The target is the single-stranded DNA-binding protein of Thermotogaceae, with the sequence: MPYFNRVILVGRITRDPETRYTTSGRMVATFNLAVNRPPRPDAEEVTDFIRIVTFGKLAEFAKMYLKKGQLILVEGELRLQRWQARDGTTRTTAEIWARDIRFLERKSVSETVEPEFEEEEETEFAESESQIENSDEDIFDDFWRESENPDEPPF

The starting binder is a nanobody, numbered sequentially along its chain: QVKLQESGGGLVQPGGSLRLSCASSVPVSRANHMGWYRQAPGKQRELVAGIIFTGITKYADSVKGRFTISRDDAKNTVFLQMNSLTTEDTAVYYCNANFYDGPGARDYWGQGTQVTVSS

Computed backbone of the complex, before any changes:
């Protein structure tokens, strides 16, 4: 039986990964990846926010090394979670279960002295990411998923 | 697999208090989120209170200030403290938990516990 499921994304991490554990105790680390669509002349810029899920050793790597703002390549598998909304329609939530993660930005100290100076100036004048509010309600809504029909008992 | 068992429901007079408990067969610290839903006869099920793995909570407007959700990792239990109850709070209350489990994140539900507020 033929099959193939692979997704490759390039984007920036929106927040430091959050860690949890599966029911069997295996580490899970999750984060969102901001992926820009190709620019179009007559349209506003669009960014897609894609949930990335890592398990096991890759989750440990994500916890230790991935941080908000990093540019990475993610290779993984698309997983769809289907659930039924209150209006009876079927809704689908997508996750990418990562298999490989690669950094896409250089970290050479000797070559980055001058560019880092310019980036610091640019960041300061770009009005700080601290003005992008991540309220408790926004964080809650990012992680809360309602997956049952609200009109019926779950049985 | 994952089993959730509610307790603490019953009959109470208006203005009274109840504390609902939800015991989990898997450590509650591993849940992506846990919460309490309720469904009154003829009405849609609604989220009453939720707590995500970070400890951040959210409440329905109708229960803010009266209800408190809490998670006790040592007792492996999630609680709903319900104060200043009114007849509008009469419903079946369901415990909900979301875990990563093999093929993905899944919701688990308890059987429900009846709360009746009546004079």

All structures and effects on binding are computed estimates, and none has been tested experimentally.

Pro103Asp in the binder is expected to raise affinity for the target. In CDR3, the proline grazes target Arg79 and Trp97, whereas the aspartate grazes only Trp97. No new bond accounts for the gain, although removing the proline ring may free the loop backbone, and a negative charge may suit the vicinity of Arg79. This candidate becomes the parent, the design on which further substitutions are made.

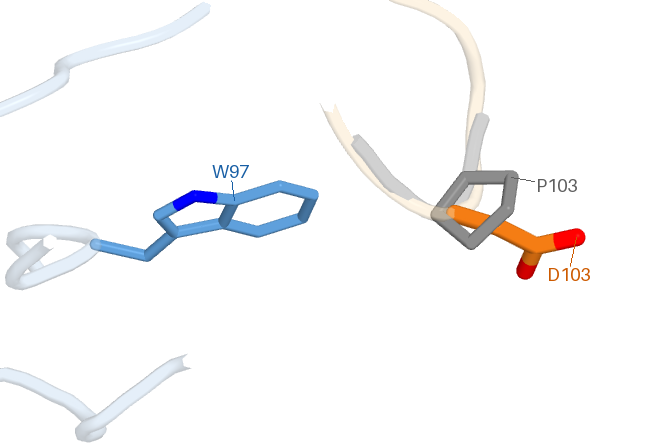
Binder Pro103Asp beside target Trp97, with the old side chain in gray, the new one in orange and the target in blue. Here and below, any dashes link polar atoms that lie close in one sampled model; the text goes by what most predictions agree on, which may be fewer bonds.

The Gly104Val variant is predicted to associate with the target less readily than the parent. This CDR3 glycine lies lightly against target Gln81 and Trp97, and with valine the binder cannot be placed reliably. A branched side chain may crowd the site or forbid a backbone conformation open to glycine. The parent is retained.

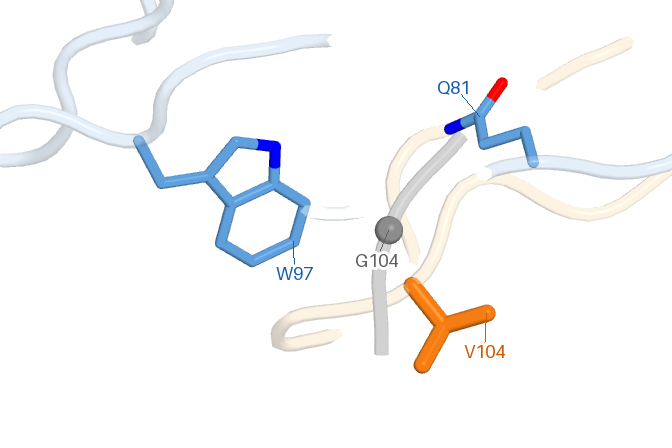
Binder Gly104Val with target Gln81 and Trp97.

With Arg30Tyr+Ala105Ser, the modelled binder appears to bind the target more tightly. In CDR1, tyrosine gives up the arginine's hydrogen bond to the backbone of target Thr23 but still rests on Tyr21, a natural partner for an aromatic ring. In CDR3, serine keeps the backbone hydrogen bond to target Gln81 and adds another through its hydroxyl. Either substitution could be responsible, and both are carried forward.

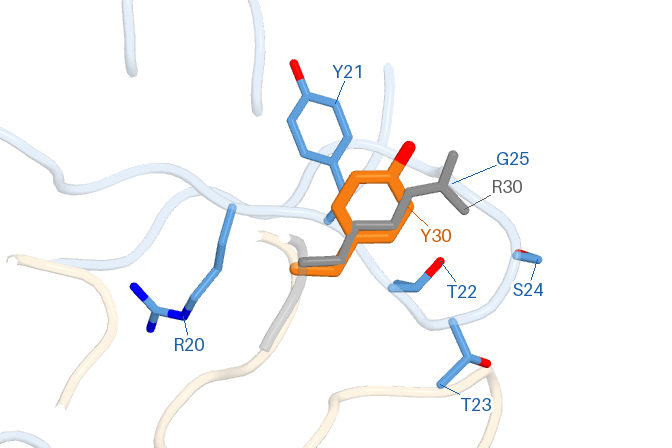
Binder Arg30Tyr beside the target segment from Arg20 to Gly25.

Following Tyr59Phe+Gly104Leu, the target is predicted to be bound less well than by the parent. Position 59, in CDR2, makes no lasting target contact with either side chain. Leucine, like glycine, only brushes target Gln81 and Trp97, while binder Asp101 and Ser105 gain hydrogen bonds to target Thr23 and Arg145, respectively. These contacts do not explain the decline, which may reflect strain in CDR3. Neither substitution is kept.

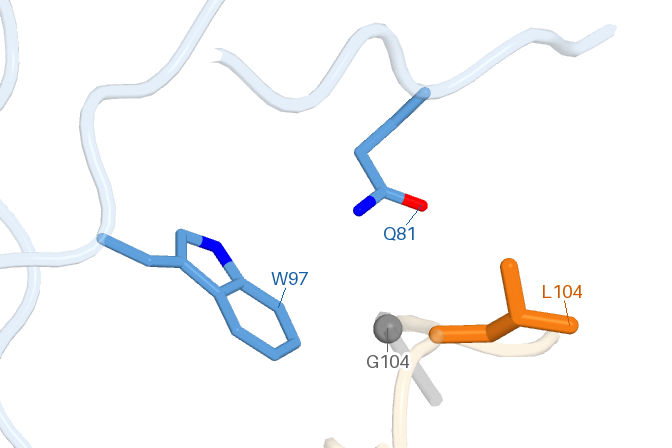
Binder Gly104Leu with target Gln81 and Trp97.

Met34Leu+Asn98Arg is expected to lower affinity. The slight contact made by CDR1 position 34 moves from target Trp144 to Phe143, and the CDR3 arginine hydrogen-bonds to target Gln81, where asparagine had no steady partner. The binder also shifts. Despite new packing by its His33 and Lys58, His33 loses its bond to the backbone of target Arg145, and binder Ile52 and Phe53 leave target Ile139 and Phe143. The losses plausibly outweigh the gains, and the parent stands.

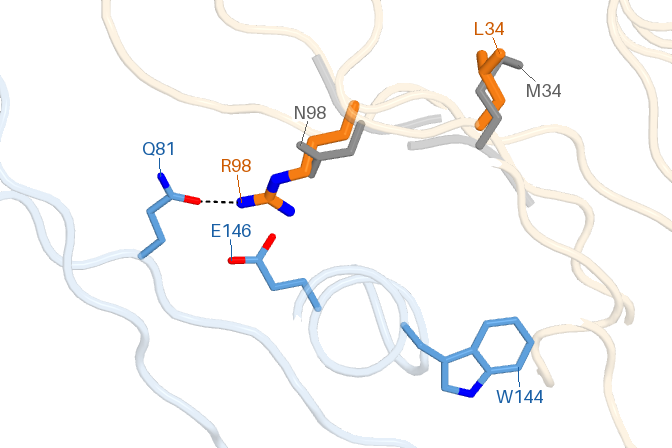
Binder Met34Leu+Asn98Arg with target Gln81, Trp144 and Glu146.

The Tyr100Arg variant is predicted to associate far less readily than the parent. This CDR3 tyrosine lies against target Thr22, Val28, Val53, Phe55 and Glu95, hydrogen-bonds to Glu95, and pairs its backbone with that of target Thr23. With arginine, no dependable binding geometry emerges. Arginine could in principle pair with the glutamate, but its flexible, charged side chain is probably a poor replacement for a ring on this largely hydrophobic surface. Tyrosine stays.

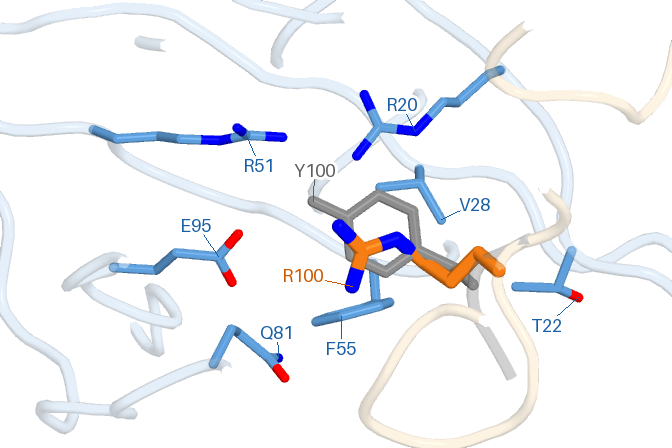
Binder Tyr100Arg among target residues including Thr22, Val28, Phe55 and Glu95.

With Tyr30Val+Gly50Lys, the binder is computed to bind much less tightly. In the parent, Tyr30 rests on target Tyr21 and Gly50, in CDR2, skims target Phe140 and Trp144, whereas the candidate has no trustworthy placement. Loss of the ring, a long charged side chain beside the target's aromatic residues, or both could be the cause. The pair is discarded.

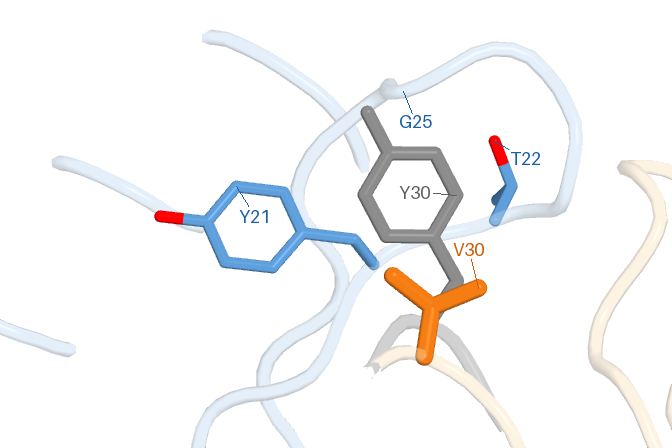
Binder Tyr30Val with target Tyr21, Thr22 and Gly25.

Following Asp103Pro+Ser105Lys, the target is expected to be bound less well. The restored proline grazes target Arg79, where aspartate in the parent also reaches Trp97. Lysine trades the serine's hydrogen bonds to target Gln81 for packing and forms a salt bridge with target Glu95, but it also approaches target Arg51 and Arg145. Repulsion and lost hydrogen bonds may offset the bridge, although undoing the favorable Pro103Asp could suffice alone. The parent is unchanged.

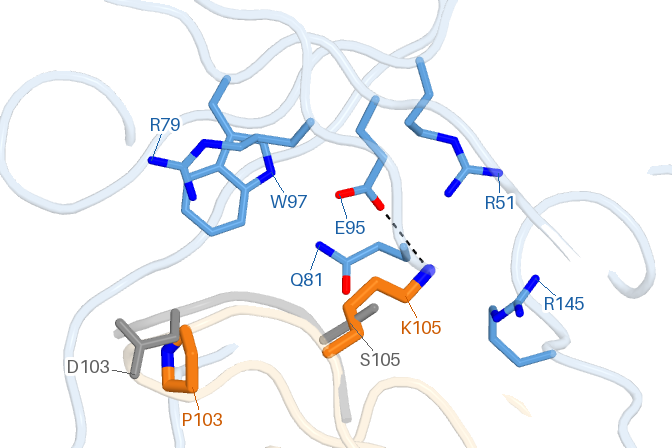
Binder Asp103Pro+Ser105Lys with target Arg51, Arg79, Gln81, Glu95, Trp97 and Arg145.

Gly50Arg is expected to leave affinity roughly intact. Whereas glycine sits near target Phe140 and Trp144, arginine lies against target Pro154 in a rearranged complex. Binder His33 and framework Tyr37 lose their packing on Trp144, while binder Asn32 and His33 pick up target Phe155. The new contacts at the target's C-terminus may compensate for those lost, but without a clear advantage the substitution is not adopted.

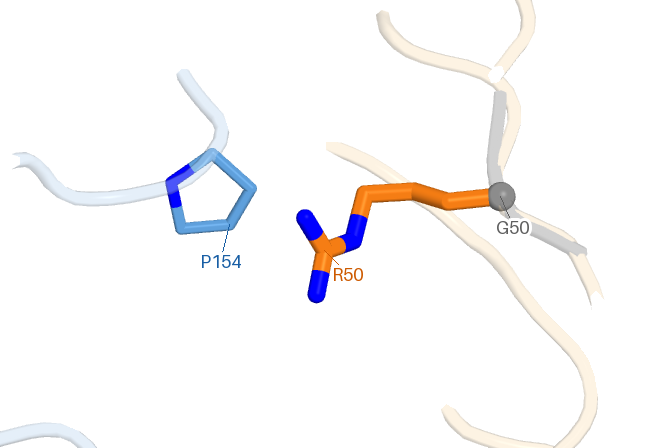
Binder Gly50Arg beside target Pro154, with the parent superimposed on the new binding position.

The Met34Ile+Gly50Gln variant is predicted to associate less readily than the parent. Isoleucine loses the methionine's faint contact with target Trp144, and glutamine only just reaches target Pro154. The binder again moves, taking framework Tyr37 and Leu47 off Trp144 and breaking the bond from His33 to the backbone of target Arg145. A new hydrogen bond from binder Tyr100 to target Arg51 seems insufficient compensation, and the candidate is set aside.

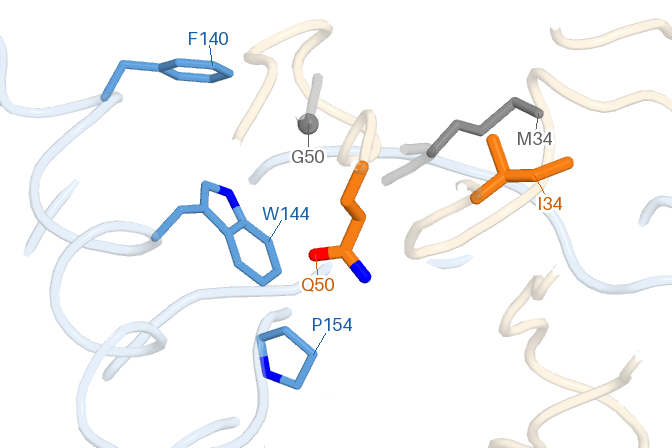
Binder Met34Ile+Gly50Gln with target Phe140, Trp144 and Pro154.

With Lys58Val+Gly102Asn, the modelled binder appears to bind about as tightly as the parent. In CDR2, valine preserves packing on target Phe140 but forfeits the lysine's salt bridges to Glu137 and Asp141. In CDR3, asparagine replaces a glancing contact with target Trp97 by a hydrogen bond to Arg26. Packing on target Trp144 passes from binder Tyr37 to Ile52. The effects may cancel, or the salt bridges may contribute little. The parent is kept.

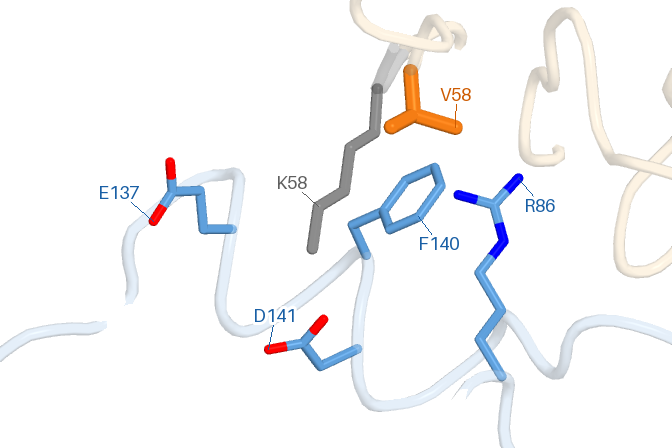
Binder Lys58Val with target Arg86, Glu137, Phe140 and Asp141.

Following Gly102Ser+Gly104Phe, the target is predicted to be bound less well. Both CDR3 glycines lie at the edge of target Trp97, with Gly104 also near Gln81. Serine finds no stable partner, and phenylalanine merely brushes Trp97. The loop thus seems to surrender flexibility without gaining packing, and both glycines remain.

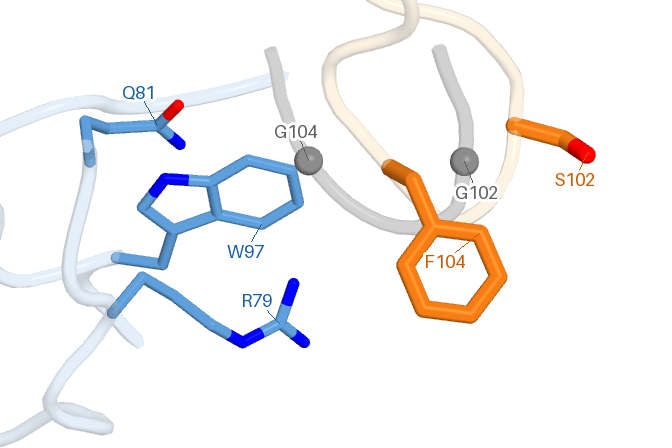
Binder Gly102Ser+Gly104Phe with target Arg79, Gln81 and Trp97.

Gly50Ile+Ser105Asn is expected to lower affinity. Asparagine lies against target Gln81 without the serine's hydrogen bonds, and isoleucine grazes target Pro154 instead of Phe140 and Trp144. As the binder shifts, its His33 gains target Phe155, but both His33 and Tyr37 leave Trp144. Either disturbance could explain the result, and neither substitution is retained.

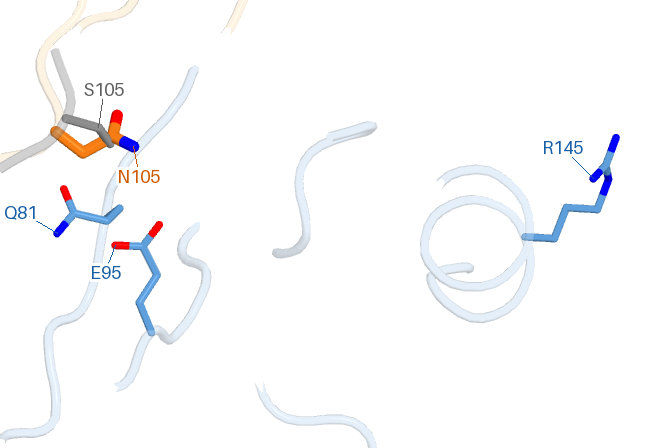
Binder Ser105Asn with target Gln81, Glu95 and Arg145.

The His33Lys+Asp101Glu variant is predicted to associate more readily than the parent. In CDR1, histidine lies against target Trp144 and Arg145 and bonds to the latter's backbone. Lysine instead packs against Phe143 and Trp144 and hydrogen-bonds to the backbones of target Gln84 and Phe143, its reach apparently letting it bridge two separate segments. In CDR3, glutamate settles on target Thr23, which aspartate only skimmed. Binder framework residues also engage, Leu47 pairing its backbone with target Arg86 and Trp109 resting on Gln84. The two substitutions cannot be credited separately, and both enter the parent.

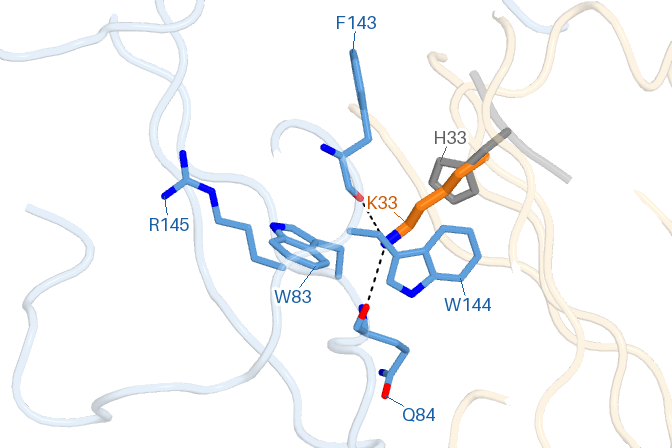
Binder His33Lys with target Trp83, Gln84, Phe143, Trp144 and Arg145.

With Tyr30Gly, the binder is computed to bind less tightly. Packing against target Tyr21 dwindles to marginal contact with Arg20 and Tyr21, and binder Tyr100 loses its hold on target Thr22. This suggests that a substantial side chain at position 30 both covers Tyr21 and helps seat the neighboring CDR3. Tyrosine is retained.

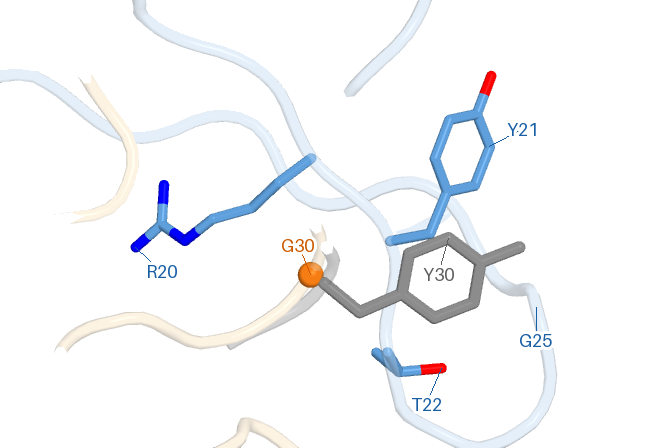
Binder Tyr30Gly with target Arg20, Tyr21, Thr22 and Gly25.

The best design overall carries Arg30Tyr+His33Lys+Asp101Glu+Pro103Asp+Ala105Ser. It is predicted to bind far better than the starting nanobody, although its interface is modelled with only moderate confidence.

Its sequence is: QVKLQESGGGLVQPGGSLRLSCASSVPVSYANKMGWYRQAPGKQRELVAGIIFTGITKYADSVKGRFTISRDDAKNTVFLQMNSLTTEDTAVYYCNANFYEGDGSRDYWGQGTQVTVSS

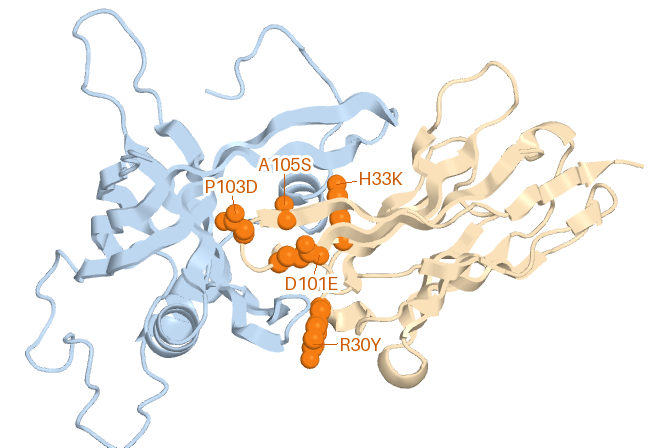
The whole final complex, with the target in pale blue, the binder in pale orange and the substituted side chains as orange spheres.

The predictions favor a binder that engages both the target's strands and its aromatic helical segment. On the strands, the clearest preference is for binder Tyr100, whose ring covers target Val28, Val53 and Phe55 and whose hydroxyl can bond to Glu95. It is supported by a large side chain such as tyrosine at position 30, against target Tyr21. On the helical side, hydrophobic binder Ile52, Phe53 and Ile56 cover target Ile139, Phe140 and Phe143, while framework Tyr37 and Leu47 hold Trp144, although these roles are inferred from contacts alone. Aspartate is preferred to proline at binder position 103. Lysine at 33 to reach the target backbone, glutamate at 101 against target Thr23, and a small hydrogen-bonding serine at 105 facing target Gln81 are also favored, each on the evidence of paired substitutions.

The predictions disfavor arginine at binder position 100, glycine at 30 and bulky hydrophobic replacements for Gly104, and less certainly lysine or asparagine at 105. Glycine is the safest choice at 50, since every candidate with a larger residue there shifts or cannot be placed, and only arginine matches the parent's predicted affinity. An added hydrogen bond or salt bridge is no guarantee of a predicted gain, particularly when existing hydrophobic packing is lost.